# Mutating a minibinder against a DUF3515 family protein

The target was a DUF3515 family protein from Propionibacteriales, possibly one domain of it.

Target sequence: MLTALASRRPSPRGVAGAAVLSAGLLLSGCGGDDVHVDRFPVSAAGHETCQRLLSVLPDTVAEQRRRTVTGSTYAAAWGDPAIVLRCGAPLPKSFAGDPCITRNGIGWSVPSDQADDLHLDAVMTLAFRSPVLQVRVPAHYRPNGPAEVMADLDAVVRAHTVSTGKHCS

Starting binder: MSEAEKLLEKLKGKDGKEGKKIIDNFIEELEKSDSEESKKIIKYYKEKQKEQPGDGFALYFEVYLFELKAQ

Predicted structure:
């Protein structure tokens, strides 16, 4: 989160080391910073590519700072509420016919109801490249957020995913 | 504020039905303007209405407006 004001937060740095600094208390002082993402299956081939992709993701997406993720090792997160990227996620059961935005030759599919309703989170799926990326953009960040995410991920997607040869239709 | 920024701000937090009304009304007002930005927005609106009426229109428009204001 941008306000790292609390991250080193003054366990008042001018106060230097009281006995009150028992390790247990300090370890719990940063509560609420991590984003939990349930585990999901990723193929052996997807594992290597996703680990490389995740290691080069931007520190800032949609003007939000990257946060630590727990649970899955195939996810990244930014902001509060969290924008969550899952790498190697399975394709949605049915994405054919959903609205699909092509930006600089890269297509992102979004369920029709989410595409039309700015009150809903937008789940954007990179359905025509491998590994598949799925990014949930909280409604909080709409209307700008989806386009900002697409723009901020463009370089990583080009470098670390390959086209399936299919396109938005 | 640019016209793109004004419209994006009006759309924040709106459901699809309200959002569509807001877009339609905003376009009607833009048609009274001669600015280059207004002409671009109106042109995009009309083209998308012909290509994909109603299905995902708001998202396409959100992305277009974001790109336009970044110029």
């Amino acid at each position: 989160m941008l306000t790292a004001l609390a991250s080193r937060r003054p366990s008042p740095r001018g106060v230097a080391g009281a006995a009150v600094l028992s390790a247990g208390l300090l370890l719990s002082g940063c509560g609420g910073d991590d984003v939990h993402v349930d585990r999901f299956p990723v193929s052996a081939a997807g594992h290597e590519t996703c680990q490389r992709l995740l290691s080069v993701l931007p520190d800032t997406v949609a003007e939000q700072r990257r946060r630590t993720v727990t649970g899955s090792t195939y996810a990244a997160a930014w902001g509060d509420p969290a924008i969550v990227l899952r790498c190697g996620a399975p394709l949605p059961k049915s994405f054919a016919g959903d609205p699909c935005i092509t930006r600089n030759g890269i297509g992102w599919s979004v369920p029709s109801d989410q595409a039309d309703d700015l009150h809903l989170d937008a789940v954007m799926t990179l359905a025509f490249r491998s590994p598949v990326l799925q990014v949930r953009v909280p409604a909080h960040y709409r209307p700008n957020g989806p386009a900002e995410v697409m723009a901020d991920l463009d370089a990583v997607v080009r470098a670390h995913t390959v086209s399936t040869g299919k396109h938005c239709s | 504020m640019s016209e793109a920024e004004k419209l994006l701000e009006k759309l924040k937090g709106k459901d699809g039905k309200e959002g569509k009304k807001i877009i339609d009304n905003f376009i009607e007002e833009l048609e009274k303007s001669d600015s280059e930005e207004s002409k671009k927005i109106i042109k995009y609106y009309k083209e998308k209405q012909k290509e994909q009426p109603g299905d995902g229109f708001a998202l396409y428009f959100e992305v277009y407006l974001f790109e336009l204001k970044a110029q």

All structures and binding outcomes here were predicted by computation, and none was measured.

## L8I+A58T+L59H

In the starting binder, L8 in helix 1 rested on target P143. In helix 4, A58 touched target D116, while L59 nestled among target I101, V110, A115 and P146 and shared a backbone hydrogen bond with A115.

Predicted affinity fell far below that of the start, which remained the running best. No reliable bound pose emerged. Polar histidine may have suited leucine's greasy site poorly, but the three effects could not be separated.

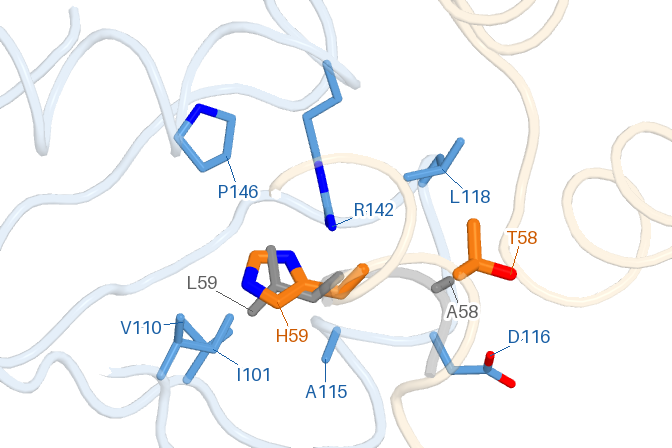
L59H and A58T near target I101, A115 and D116, with old side chains gray, new ones orange and target residues blue. Only one of the repeated predictions is pictured each time, with dashes for its possible hydrogen bonds; the discussion ignores those that don't recur across predictions.

## G16T+G56H+Y60W

G16 in helix 2 grazed target D116 and D117, and loop residue G56 hydrogen-bonded to D116 through its backbone. Y60 in helix 4 lay on target P99, C100 and I101, hydrogen-bonding to C100's backbone.

Modelled binding trailed that of the running best. T16 gained a hydrogen bond to target D116 and H56 kept its own, but W60 lost C100. Binder D55 and E62 also lost target S112 and L118, respectively. These losses perhaps outweighed the gain.

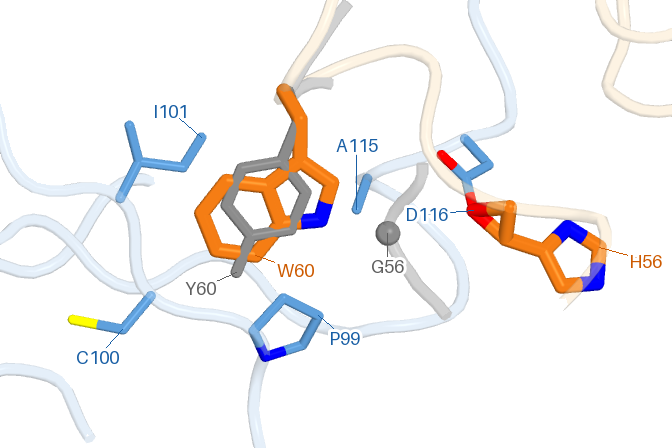
Y60W and G56H beside target P99, C100, I101 and D116.

## F66W

F66 in helix 4 leaned on target A147 and E148. The mutant was predicted to perform on par with the running best and was not kept. Tryptophan also reached target N144 and A151, so the surface apparently accommodated a larger ring without rewarding it.

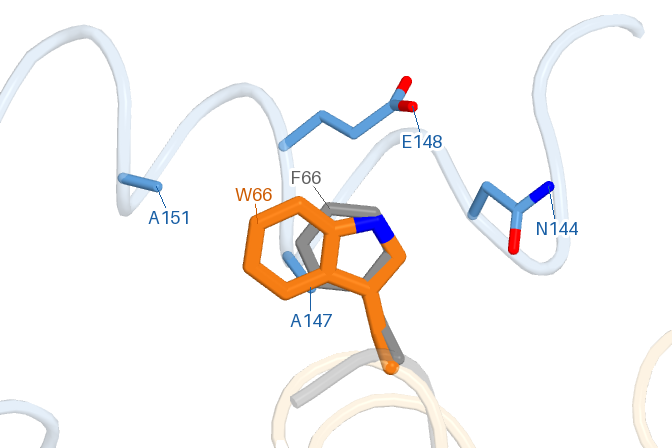
F66W against target N144, A147, E148 and A151.

## E67D

E67 in helix 4 lay against target R103 and formed a salt bridge with it. E67D was expected to raise affinity and became the running best. Aspartate kept the bridge. Being one carbon shorter, it may have given up less flexibility to pair with the arginine.

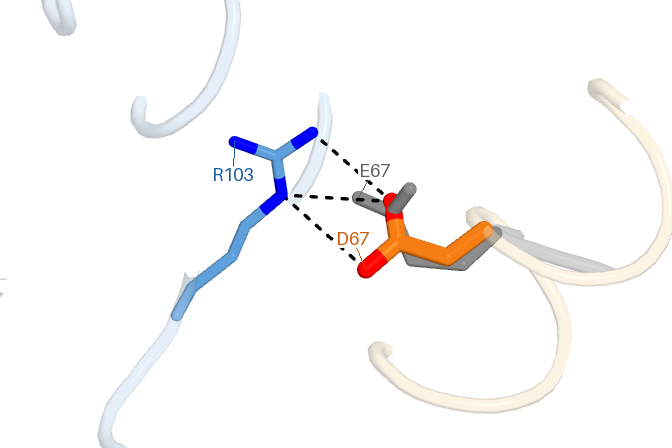
E67D opposite target R103.

## D15E

Loop residue D15 skimmed target D116, D117 and H119. By the prediction, D15E probably impaired binding. Glutamate settled against target H119, an added contact that did not explain the decline.

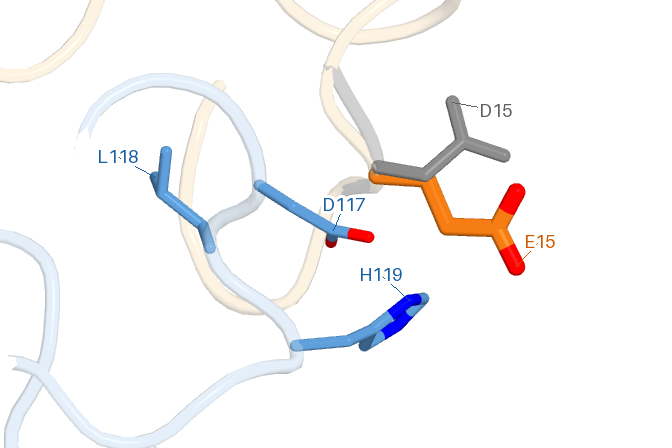
D15E near target D117, L118 and H119.

## G16E+L59Q+Y60L

G16 sat by target D116 and D117, while L59 and Y60 covered the hydrophobic patch around target I101. The trio seemed to diminish computed affinity sharply, and no dependable pose was found. Charge repulsion at 16, polarity at 59 and the missing hydroxyl at 60 were all plausible causes.

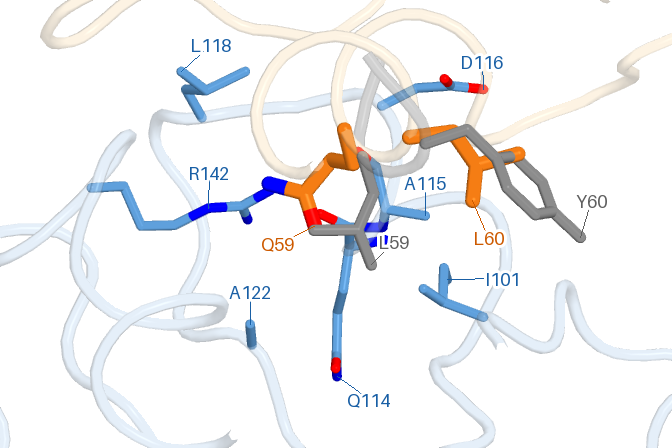
L59Q and Y60L laid onto the earlier pose, near target I101, A115 and D116.

## G56H+F66K+D67E

G56 bonded to target D116, F66 covered target A147 and E148, and D67 paired with target R103. Predicted affinity dropped steeply, leaving no trustworthy pose. The mutant undid the helpful aspartate and removed an aromatic face, though neither change could be blamed alone.

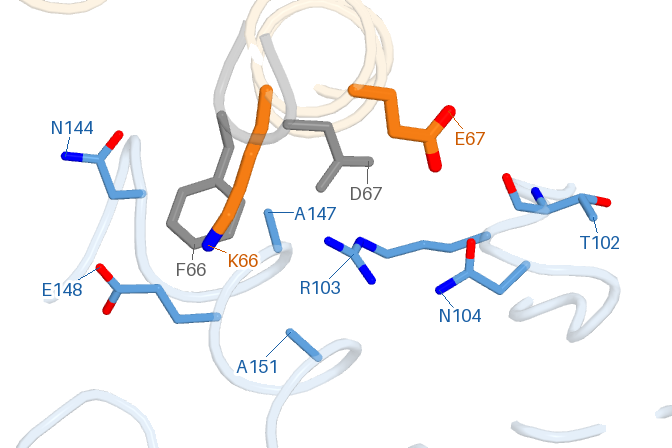
F66K and D67E near target R103, A147 and E148.

## E62Y

E62 in helix 4 touched target L118 and P143 and formed a salt bridge with R142. Modelled binding lagged far behind the running best.

Tyrosine met target P143 and N144 but could not replace the bridge. Binder G56, F57 and L59 also lost their backbone hydrogen bonds to the target, suggesting that the glutamate helped seat the start of the helix.

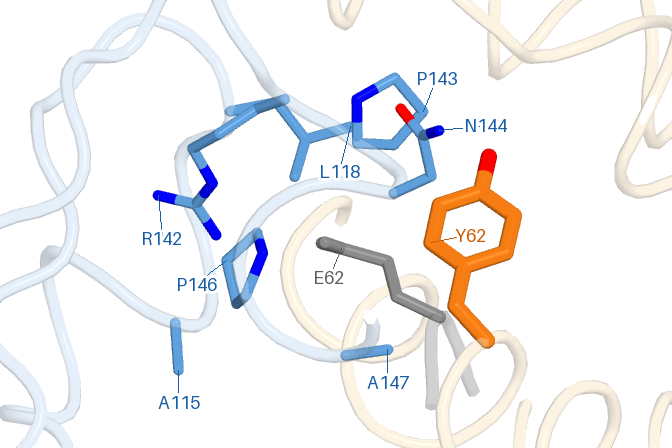
E62Y among target L118, R142, P143 and N144.

## A58R

A58, early in helix 4, pressed against target D116 and now made a backbone hydrogen bond to it. The mutant was predicted to perform far worse than the running best.

The pose shifted, placing arginine on target P143. Binder L8, K12 and K14 lost their contacts, although V63 and F66 gained some. There was probably too little room for a long side chain in the original arrangement.

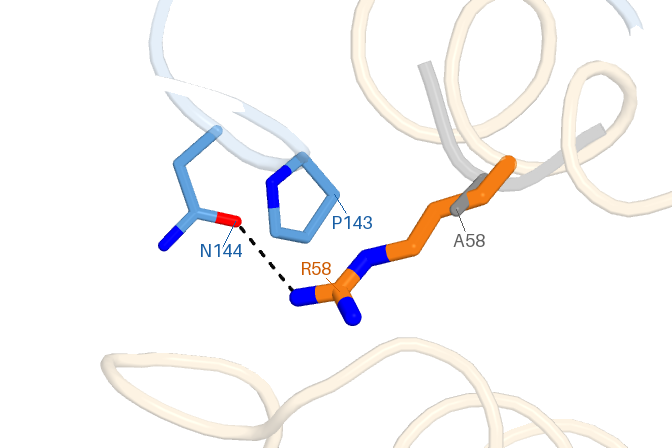
A58R near target P143 and N144, with the old binder laid onto the new pose.

## V63M

V63 in helix 4 fitted against target I101, A147 and M150. V63M was expected to lower affinity greatly. Methionine kept those partners and added target P146, but binder K12 lost target P143 and binder E62 lost target L118. The extra length may have propped neighboring surfaces apart.

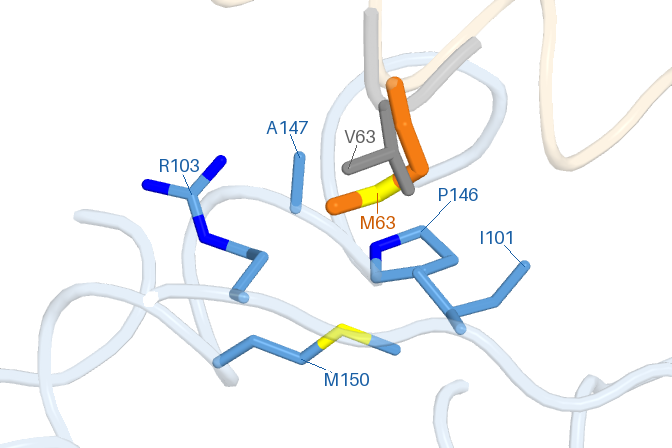
V63M among target I101, P146, A147 and M150.

## D55P

D55, in the loop before helix 4, hydrogen-bonded to target S112 but sat near the negative charge of target D116. The prediction was that D55P probably improved binding, so it joined E67D in the running best.

Proline rested on S112 without the hydrogen bond. Relief of charge repulsion, and perhaps a stiffer loop, likely repaid that loss.

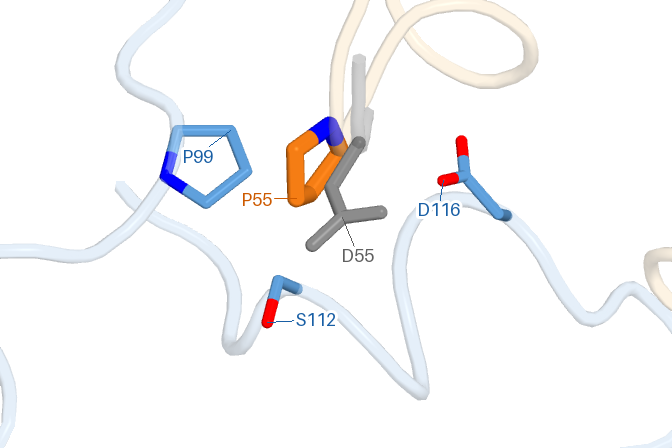
D55P beside target P99, S112 and D116.

## G16E+L59D+F66L

G16 bordered target D116 and D117, L59 contacted target V110, A115 and P146, and F66 met target A147 and E148. Together, the mutations seemed to cut predicted affinity severely, and no convincing pose remained. New negative charges beside an acidic loop and within a hydrophobic site could both have hurt, as could losing the ring.

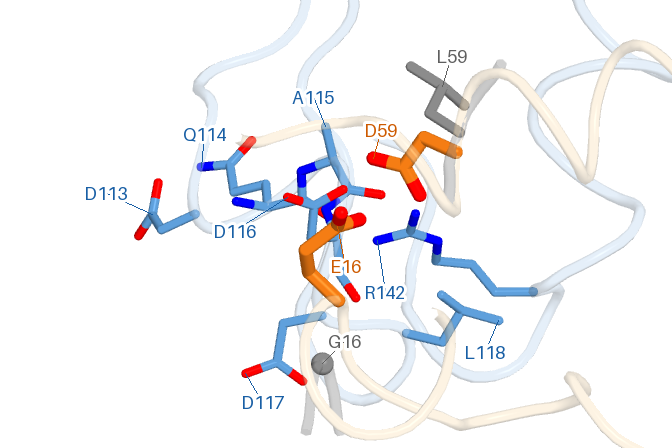
L59D and G16E laid onto the earlier pose, near target A115, D116 and D117.

## P55D+G56Y+D67E

Binder P55, G56 and D67 engaged target S112, D116 and R103, respectively. Computed affinity was much diminished.

D55 found no stable partner, Y56 only brushed target D116, and binder V63 lost target A147, though E67 kept the salt bridge. Reversing two beneficial mutations probably contributed, which left tyrosine's share unclear.

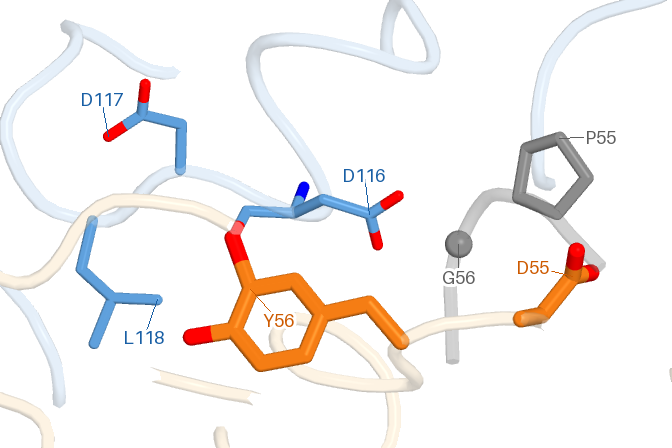
G56Y and P55D near target D116, D117 and L118, with the old binder laid onto the new pose.

## G56N+F57K+Y60N

The backbones of G56 and F57, at the entrance to helix 4, bonded to target D116, while Y60 held target C100 and I101. Predicted binding fell short of the running best.

K57 formed a salt bridge with target D116, and binder Q52 gained hydrogen bonds. However, N56 disengaged, N60 kept only target I101, and binder A58 lost its bond to D116. The new charge pair apparently could not make up for the disrupted contacts.

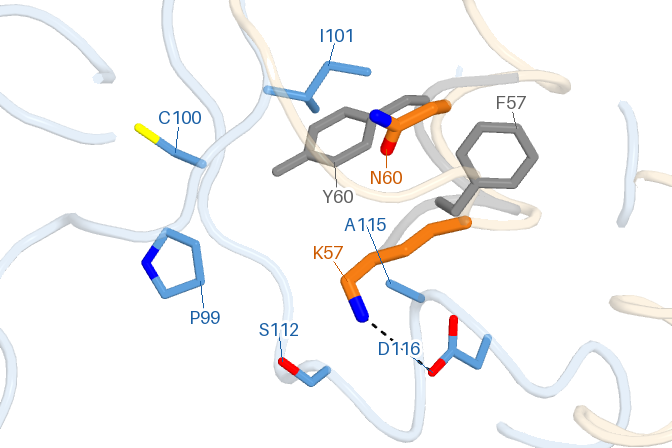
F57K and Y60N near target C100, I101, A115 and D116.

## G54E

Loop residue G54 had no lasting contact with the target. The mutant was predicted to perform much worse than the running best. Glutamate had no lasting contact either, so the interface gave no explanation. Possibly the loop needed a backbone shape that glycine adopts most easily.

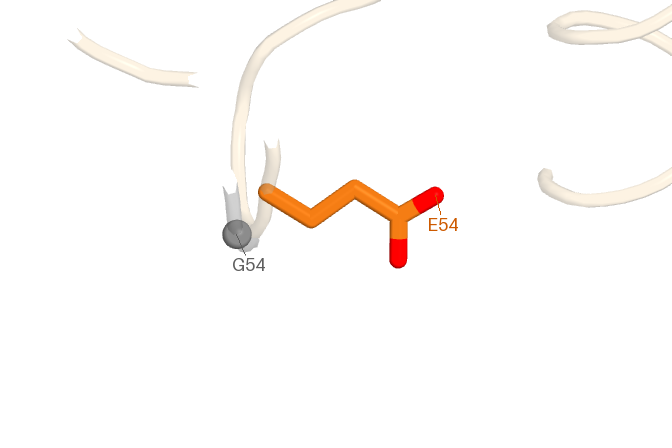
G54E, with no target residue close enough to draw.

## D15S

In the running best, D15 lay against target H119. D15S was expected to lower affinity. Serine only grazed target D116, D117 and H119. Since glutamate had touched H119 and also fared worse, that contact alone was unlikely to explain this position's preference.

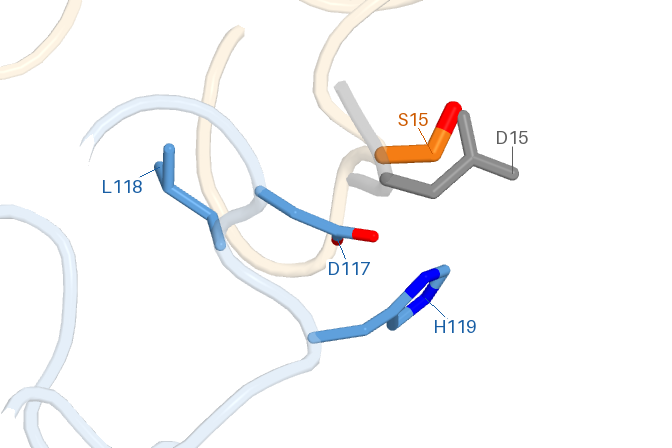
D15S near target D117, L118 and H119.

## G16A+G19A+F66W

In helix 2, G16 skimmed target D116 and D117 and G19 had no steady partner. F66 still covered target A147 and E148. The combination seemed to enhance modelled affinity, and all three mutations entered the running best.

A16 settled on target D116, A19 brushed D116 and L118, and W66 again added target N144 and A151. F66W alone had been neutral in an earlier background, hinting that the alanines mattered, perhaps by steadying their helix. Neither was tested separately.

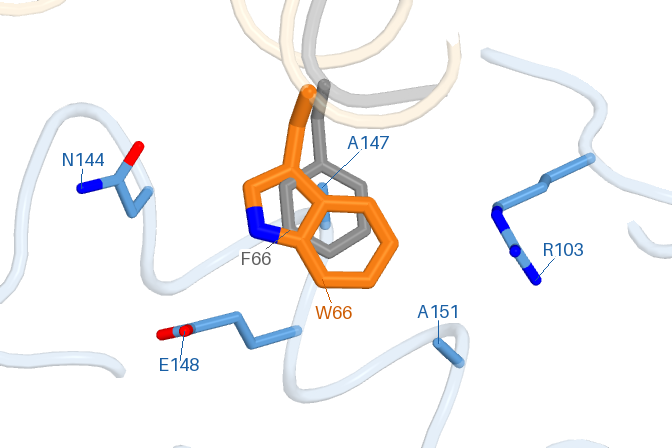
F66W with target R103, N144, A147, E148 and A151.

## A19V

The new A19 made only glancing contact with target D116 and L118. Predicted affinity was about unchanged, and alanine stayed. Valine was just as peripheral, which may explain the tolerance, although binder A16 gained contact with target D117.

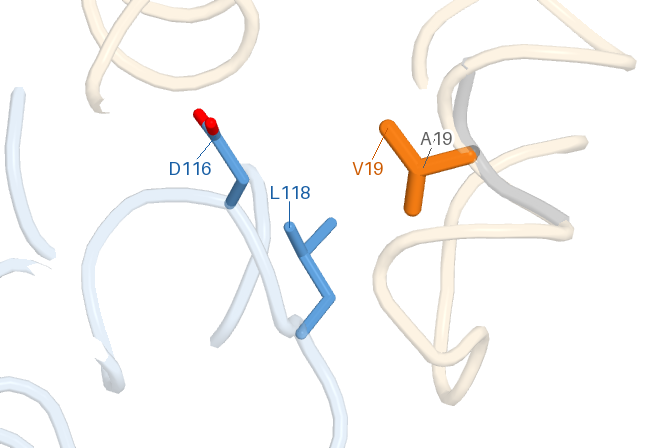
A19V beside target D116 and L118.

## D15S+Y44F+F57L

D15 now lightly touched target D116, D117 and H119, Y44 in helix 3 had no stable target contact, and F57's backbone bonded to target D116. Predicted binding surpassed that of the running best, and all three mutations were kept.

Their own contacts were unchanged, but binder L11 gained target L118, binder A16 gained target D117, and binder Q52 hydrogen-bonded to target C100's backbone. Subtle repacking within the binder may have been responsible. D15S alone had hurt earlier, so its inclusion did not show that serine helped.

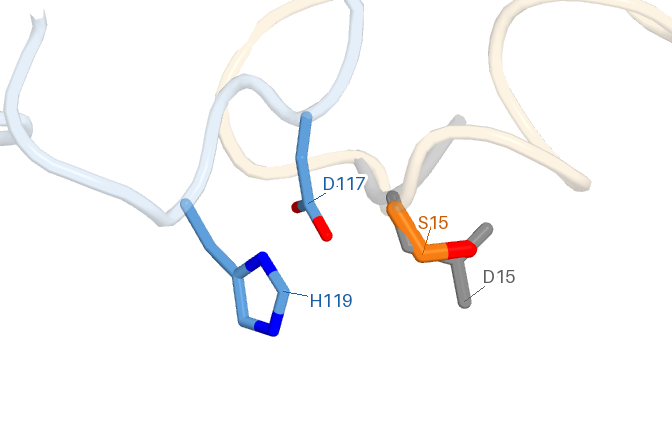
D15S beside target D117 and H119.

## What the predictions favor

The overall best design carried D15S+G16A+G19A+Y44F+D55P+F57L+F66W+E67D. Its interface was modelled with confidence, and it was predicted to bind far better than the start.

Final binder: MSEAEKLLEKLKGKSAKEAKKIIDNFIEELEKSDSEESKKIIKFYKEKQKEQPGPGLALYFEVYLWDLKAQ

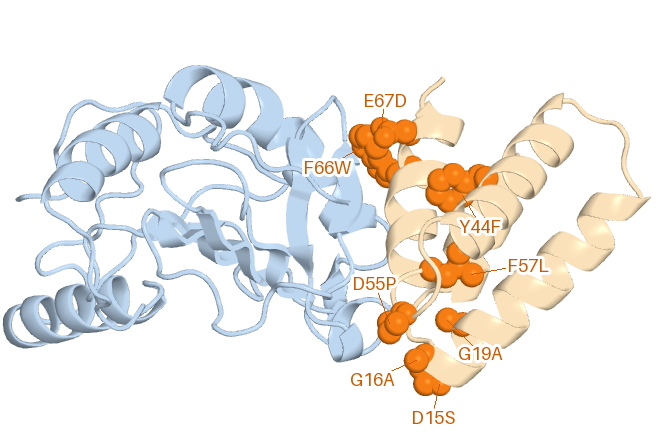
The final complex, with the target pale blue, the binder pale orange and side chains that differ from the start as orange spheres.

Helix 4 and the loop leading into it carried most of the interface. The predictions favor backbone hydrogen bonds from binder positions 56 to 58 to target D116, with glycine at 54, proline rather than aspartate at 55 and a small side chain at 58. Further along, they favor compact valine at 63 and two acids: glutamate at 62 for target R142 and aspartate at 67 for target R103. Either phenylalanine or tryptophan suits position 66.

Evidence from combined mutations is less direct. It supports glycine at 56, leucine at 59 against target V110 and A115, tyrosine at 60 against target P99 and I101, and alanines at 16 and 19, with valine also tolerated at 19.

The predictions argue against long side chains at 58 or 63, glutamate at 54, losing the acid at 62 and, more tentatively, polar residues at 59 or added negative charge beside target D116 and D117.